Q: The target is YdeE from Mucilaginibacter, a predicted AraC-type transcriptional regulator, or possibly one domain of it. Its sequence is: MEKIELEGFFLLGISVRTTNENGQSAKDIGELWERFMGDNVLEQITGRMSDDIYCVYTDYESDHTRPYTAVLGCKVKSLDNAPEGLIGLVVFATSYVKYVAKGRLPDCVAETWQHVWNNTLNRTYIADFDVWGAKAQNPEDAEVEIYVGIA

The starting design is a 91-residue minibinder: RRERREELAREFERLIERMKELLREDGEDDLVDLLDSRVDGSNDLFTVKFYFKALFLRLRYGDGGFKDDEVRREARDIVRQIFRVLRRLEQ

In silico complex, binder last:
């Protein structure tokens, strides 16, 4: 894992409120991805800086054991003139621990997040995210970047 | 209800078979074999979703493994339809 400073960015996408209790987030976030892919949300996000898909976890009630919001979308240069039905999110500049989940999907991503939950990181619970880009194209040997906000 | 779910299940399988045809034509036999091994199980739908998610990503970068634009467009549409059918089946 690697500590890194990132500039802030804007995201346009769709969202769901969820919790990790009783496997609820696997269902809700899975459904969010199904909406994104089945309804061509990517094509609705005008002004994309890239086609990389970000899943941002934010608006935490407390920590990972309490409700939070997942936002699935793309980086954009501006939130101006956002299409109707999409939400805008500002992810502020801050420090992260970067992980690279590498291997078979979904296990490599799930195992990395489980490691994060069991770690003693000084997490801020403001915004965390994973990045689904070109390296996630092979489900048997994927790489997904995971950024966890720290103080 | 039951009739609708059976129609959706048949459509899901038709879409899977069509995607495999396209993949074989493009020389992606390993991915076809993987889909066959994962789709045959009635309780492995979760894994199939991740493979189609990976295909969704792949079809956005470069030619996605499909050099013919018409075939690539059909593949993208199949992926979209798969996820629409899955959402209906899960309701």
């Amino acid at each position: 894992m690697e500590k890194i400073e990132l500039e802030g960015f804007f995201l346009l996408g769709i969202s769901v409120r969820t919790t990790n209790e009783n496997g609820q987030s696997a269902k809700d976030i899975g459904e969010l991805w199904e909406r994104f892919m089945g309804d061509n949300v990517l094509e609705q996000i005008t002004g994309r800086m890239s086609d990389d898909i970000y899943c941002v976890y934010t608006d935490y009630e407390s920590d990972h054991t309490r409700p939070y919001t997942a936002v699935l979308g793309c980086k954009v240069k501006s939130l101006d003139n956002a299409p109707e039905g999409l939400i805008g999110l500002v992810v502020f500049a801050t420090s992260y621990v970067k992980y690279v989940a590498k291997g078979r999907l979904p296990d490599c991503v799930a195992e990395t997040w489980q490691h994060v939950w069991n770690n003693t990181l000084n997490r801020t619970y403001i915004a965390d995210f994973d990045v689904w880009g070109a390296k996630a194209q092979n489900p048997e040997d994927a790489e997904v970047e995971i950024y966890v906000g720290i103080a | 209800r039951r009739e609708r779910r059976e129609e959706l299940a048949r459509e899901f399988e038709r879409l899977i078979e069509r995607m495999k045809e396209l993949l074989r034509e493009d020389g992606e036999d390993d991915l076809v074999d993987l889909l066959d091994s994962r789709v045959d199980g009635s309780n492995d739908l979760f894994t199939v979703k991740f493979y189609f998610k990976a295909l969704f990503l792949r079809l956005r970068y470069g030619d996605g493994g499909f050099k013919d634009d018409e075939v690539r467009r059909e593949a993208r549409d199949i992926v979209r339809q798969i996820f629409r059918v899955l959402r209906r089946l899960e309701q």

Where do they meet?

A: Binder helices 2, 3 and 4 cover a hydrophobic patch that includes target W33, M37, L105, P106 and W132. Around it lie the target's acidic E31, E34, D39 and D52, and a loop carrying Q137, P139 and E140. All structures and binding outcomes here are computed, and none are measured. Each variant is compared with the reference, the best design up to that point.

Q: Binder F46, in helix 3, rests on target P106. Binder R87, in helix 4, lies against target E34 and R35 and forms a salt bridge with D39. What does F46Y+R87I do?

A: It is predicted to strengthen binding and becomes the reference. Y46 stays on P106, while I87 touches only E34. Binder R38 also gains a hydrogen bond to the target's L105 backbone. Removing the positive charge beside R35 may help, but neither mutation can be credited separately.

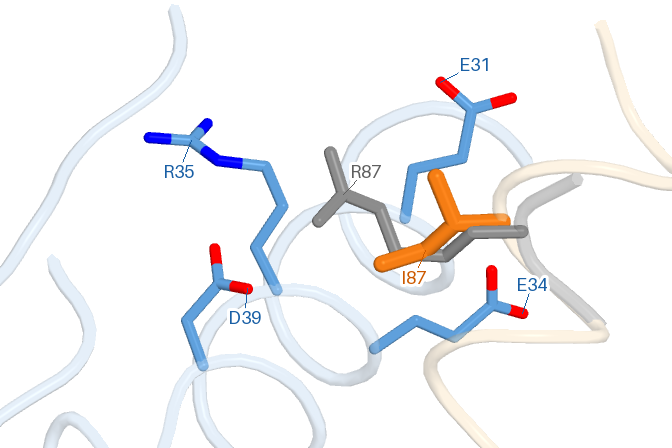
R87I is shown near target E31, E34, R35 and D39, with the old side chain gray, the new one orange and target residues blue. Each close-up shows one of several predicted models, with close polar atoms joined by dashes; the text counts only contacts that most of the models share.

Q: Binder R58, in helix 3, leans on target Q137, and binder E90, in helix 4, sits near the like-charged target E34. What about R58S+E90S?

A: Computed binding goes down sharply. S58 only grazes Q137, and S90 has no lasting partner. Binder L34 leaves target P139 and E140, and R38 loses its backbone bond. The grip on that loop may loosen, though either mutation could be responsible.

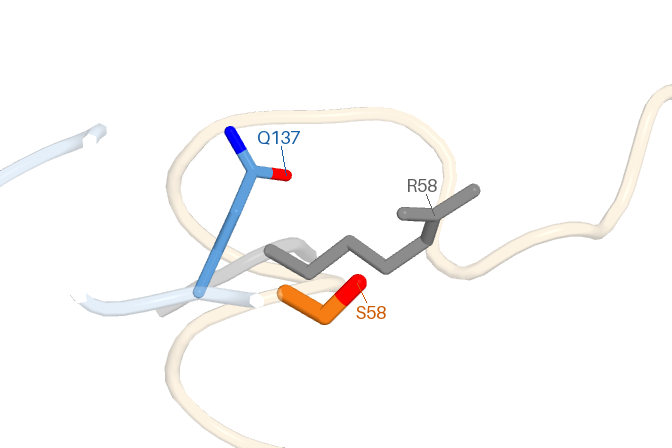
R58S is shown beside target Q137.

Q: Binder E6, in helix 1, makes no steady target contact. How does E6R fare?

A: Predicted binding is essentially unchanged, so the reference stays. R6 finds no partner either, which probably explains why reversing the charge matters so little.

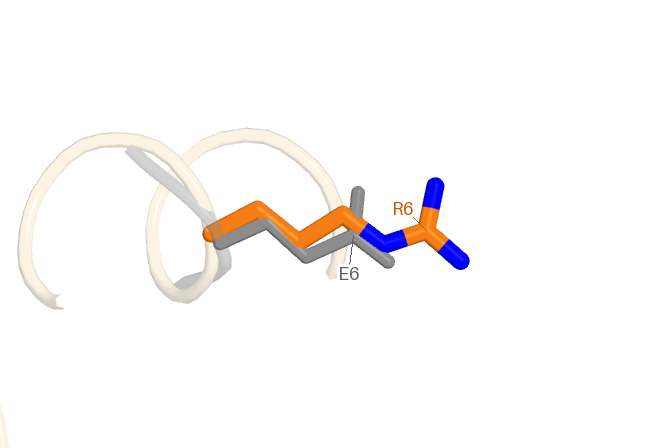
E6R is shown, with no target residue close enough to draw.

Q: Binder R38, in helix 2, forms a salt bridge with target E140 and bonds to the L105 backbone, despite the positive R104 nearby. What happens with R38N?

A: It is expected to be a weaker binder. N38 holds nothing steadily, and binder L34 slips off target P139. Short, neutral asparagine seems unable to link the two target loops as arginine does.

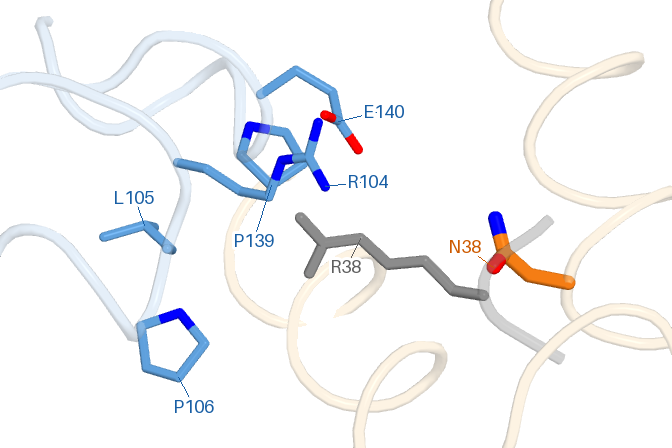
R38N is shown with target R104, L105, P106, P139 and E140.

Q: Binder I87 touches target E34. And I87Y?

A: This scores above the reference and replaces it. Y87 lies against both E31 and E34. Its ring plausibly covers more of their side-chain carbons, while its hydroxyl suits the polar surroundings.

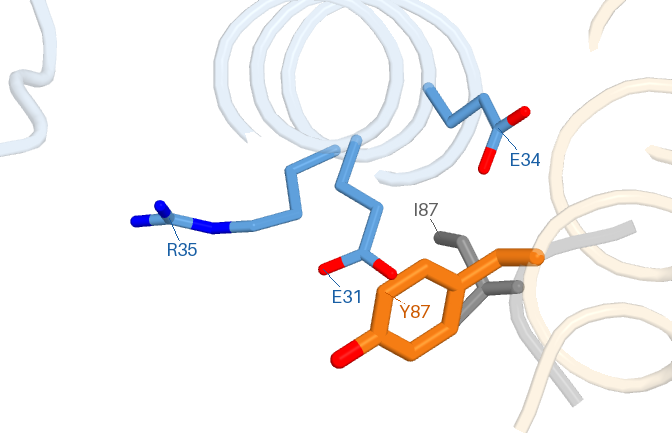
I87Y is shown with target E31, E34 and R35.

Q: Binder Y61, in helix 3, hydrogen-bonds to the side chain and backbone of target D52 and rests on G133 and A134. What comes of Y61F?

A: Computed binding holds about level, and Y61 stays. F61 gives up the hydrogen bonds but sits against D51, D52, G133 and A134. Ring packing apparently can stand in for what the hydroxyl provides.

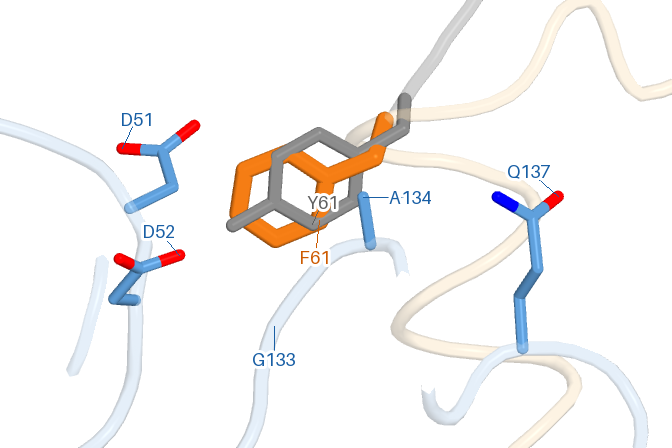
Y61F is shown with target D51, D52, G133, A134 and Q137.

Q: Binder R38 links target L105 and E140, and binder Y87 covers target E31 and E34. What does R38K+Y87W give?

A: The pair is predicted to weaken binding greatly. K38 keeps the salt bridge but loses the backbone bond, and W87 touches only E31. Lysine lacks arginine's broad hydrogen-bonding head, and tryptophan may fit poorly, but their shares of the loss cannot be separated.

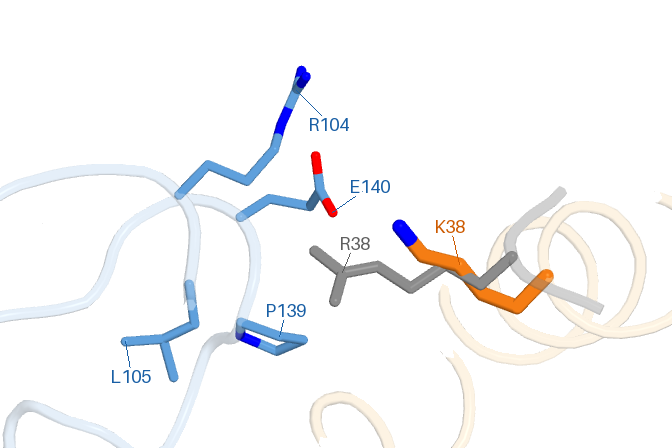
R38K is shown with target R104, L105, P139 and E140.

Q: With binder R58 against target Q137 and binder Y87 on target E31 and E34, how does R58E+Y87F compare?

A: It scores far below the reference. E58 still touches Q137, and F87 keeps tyrosine's partners and adds R35, so these contacts do not explain the drop. Binder R38 does lose its backbone bond. A new negative charge near an acidic target could be costly, as could the missing hydroxyl.

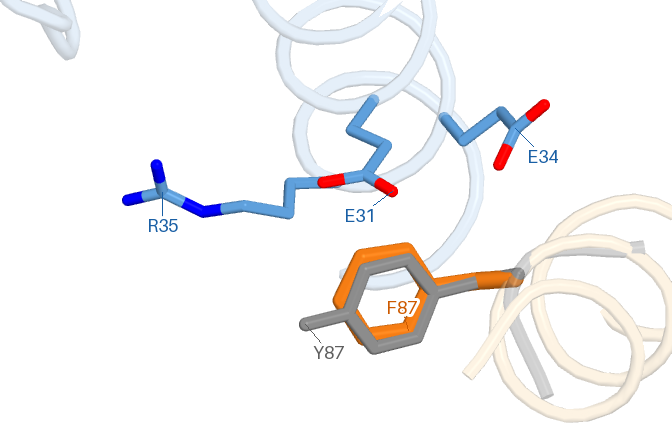
Y87F is shown with target E31, E34 and R35.

Q: Binder F50, in helix 3, nestles against target L105, P106 and W132. What is the effect of F50L?

A: Computed binding goes down. L50 keeps L105 and picks up P139, but leaves P106 and W132. Binder L34 loses its loop contacts and R38 its backbone bond. The broad aromatic ring probably fills this hydrophobic spot better than leucine and helps seat its neighbours.

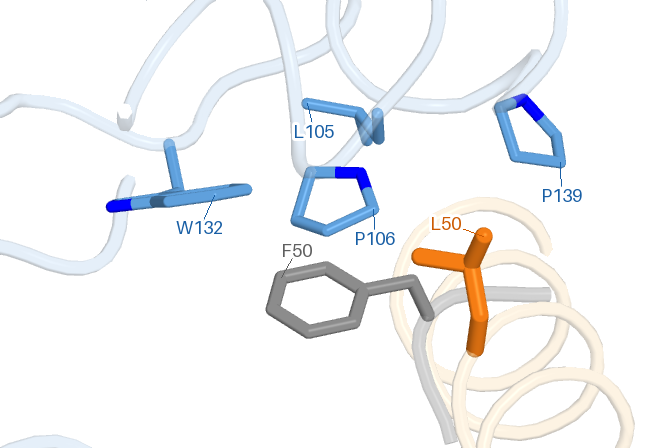
F50L is shown with target L105, P106, W132 and P139.

Q: Binder K53, also in helix 3, lies against target W33 and W132. What about K53V?

A: It is expected to be a stronger binder and is carried forward as the reference. V53 touches both tryptophans and M37, while binder F50 now reaches W33 and binder K49 reaches target G30. Valine likely avoids the cost of burying a charge among nonpolar residues and lets the helix settle closer.

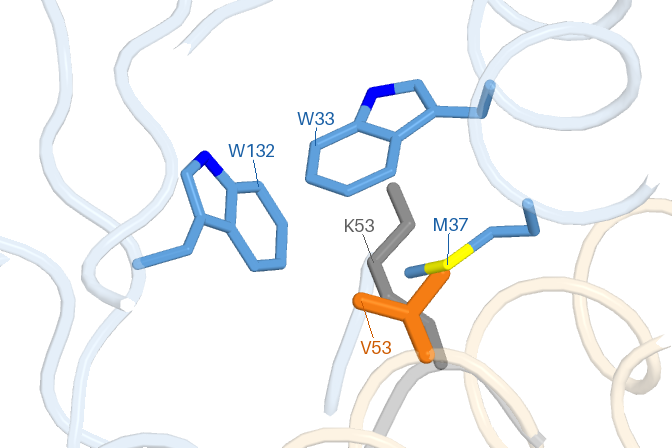
K53V is shown with target W33, M37 and W132.

Q: Binder R60, in helix 3, touches target L42 and D51 and forms a salt bridge with E43, close to the positive R48. How does R60Q do?

A: Predicted binding hardly moves, so R60 is retained. Q60 hydrogen-bonds to D51 and drops the other contacts. Losing an attraction and a repulsion together may roughly cancel.

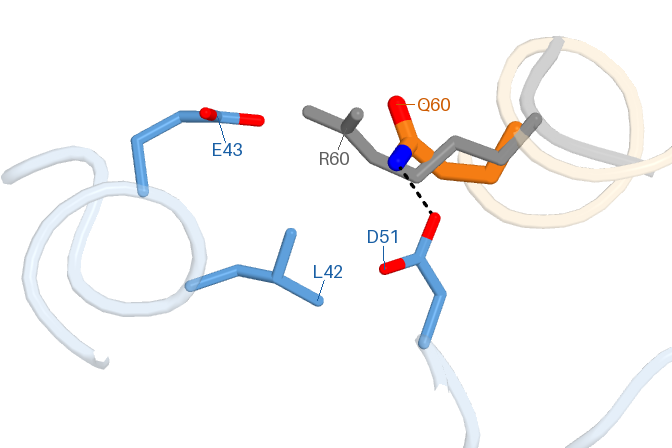
R60Q is shown with target L42, E43 and D51.

Q: Binder R60 has those same partners, and binder E90 sits near the acidic target E31 and E34. What of R60Q+E90S?

A: It scores about level with the reference and is not adopted. Q60 again bonds to D51, and S90 bonds to E31. Since R60Q alone is also neutral, removing this repulsion seems to offer little. That points to R58S in the earlier R58S+E90S loss, although the reference has since changed.

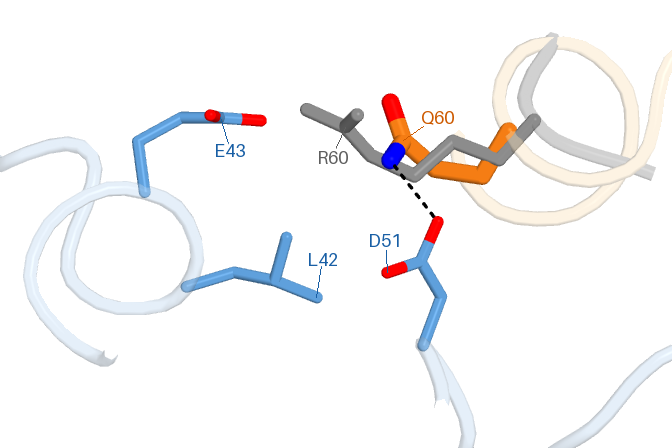
R60Q is shown with target L42, E43 and D51 in the double mutant.

Q: In the current reference, binder R58 only brushes target Q137. What does R58H do?

A: Computed binding stays much the same, and R58 remains. H58 gains a hydrogen bond to Q137, which may simply replace one to water. Arginine itself is apparently dispensable here.

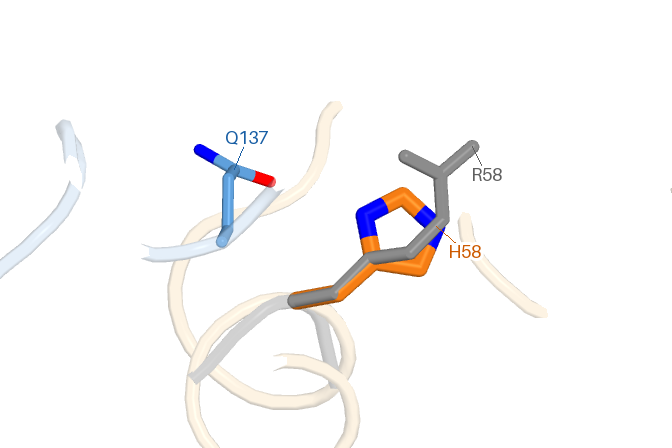
R58H is shown beside target Q137.

Q: Binder K49, in helix 3, touches target G30 and forms a salt bridge with E34. And K49R?

A: There is no clear change in predicted binding, so K49 stays. R49 keeps these contacts and adds a hydrogen bond to the G30 backbone. Either long, positive side chain appears to serve.

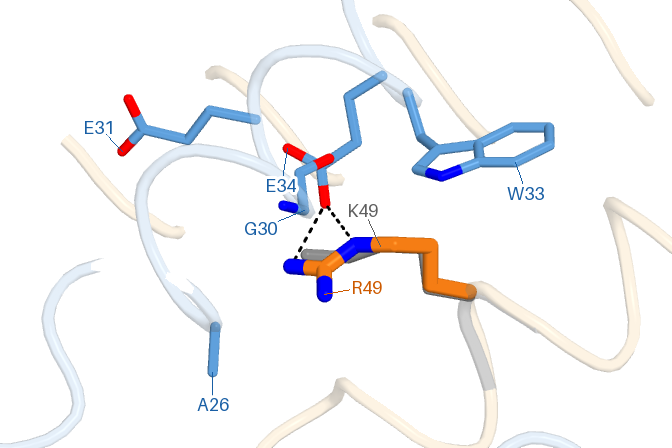
K49R is shown with target A26, G30, E31, W33 and E34.

Q: Binder R84, in helix 4, rests on target G38 and forms a salt bridge with D39. What follows from R84N?

A: It is expected to bind about as well, leaving the reference in place. N84 stays on G38 and bonds to its backbone, which may offset the lost salt bridge.

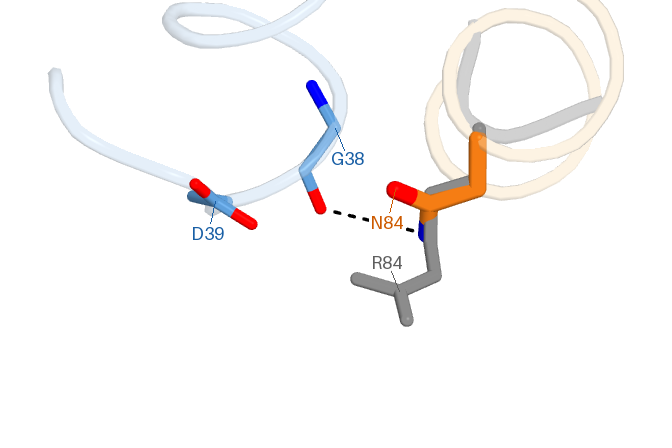
R84N is shown with target G38 and D39.

Q: Which design comes out best?

A: The one carrying F46Y+K53V+R87Y relative to the start. It is predicted to bind far more strongly, with a confidently modelled interface. Its sequence is: RRERREELAREFERLIERMKELLREDGEDDLVDLLDSRVDGSNDLYTVKFYFVALFLRLRYGDGGFKDDEVRREARDIVRQIFRVLYRLEQ

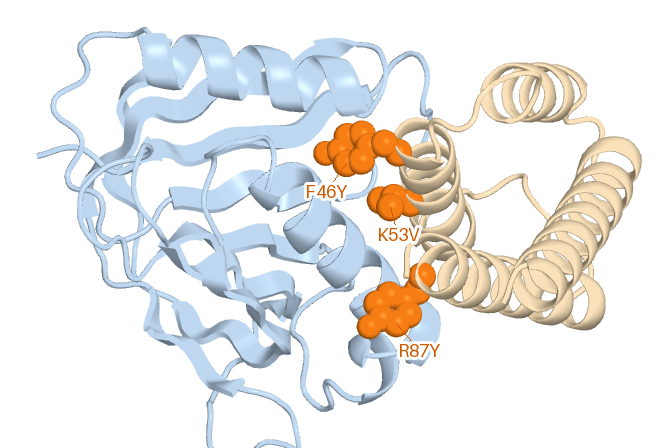
The final complex is shown with the target pale blue, the binder pale orange and side chains that differ from the start as orange spheres.

Q: What does this target want from a binder?

A: The predictions favor a nonpolar centre, with aromatic F50 on target L105, P106 and W132, and compact V53 against target W33, M37 and W132. Binder F56, L57 and F83 extend that packing, though they are never varied. Arginine is favored at binder position 38, linking target E140 to the L105 backbone, and tyrosine at 87, covering target E31 and E34. Binder Y46 sits on target P106, with its own contribution unresolved.

Binder positions 49, 58, 60, 61 and 84 tolerate the single replacements tried, and new hydrogen bonds there bring no clear predicted gain. The predictions argue against lysine at 53, leucine at 50 and asparagine at 38. Serine or glutamate at 58, lysine at 38, and tryptophan or phenylalanine at 87 also call for caution, though they appear only in double mutants.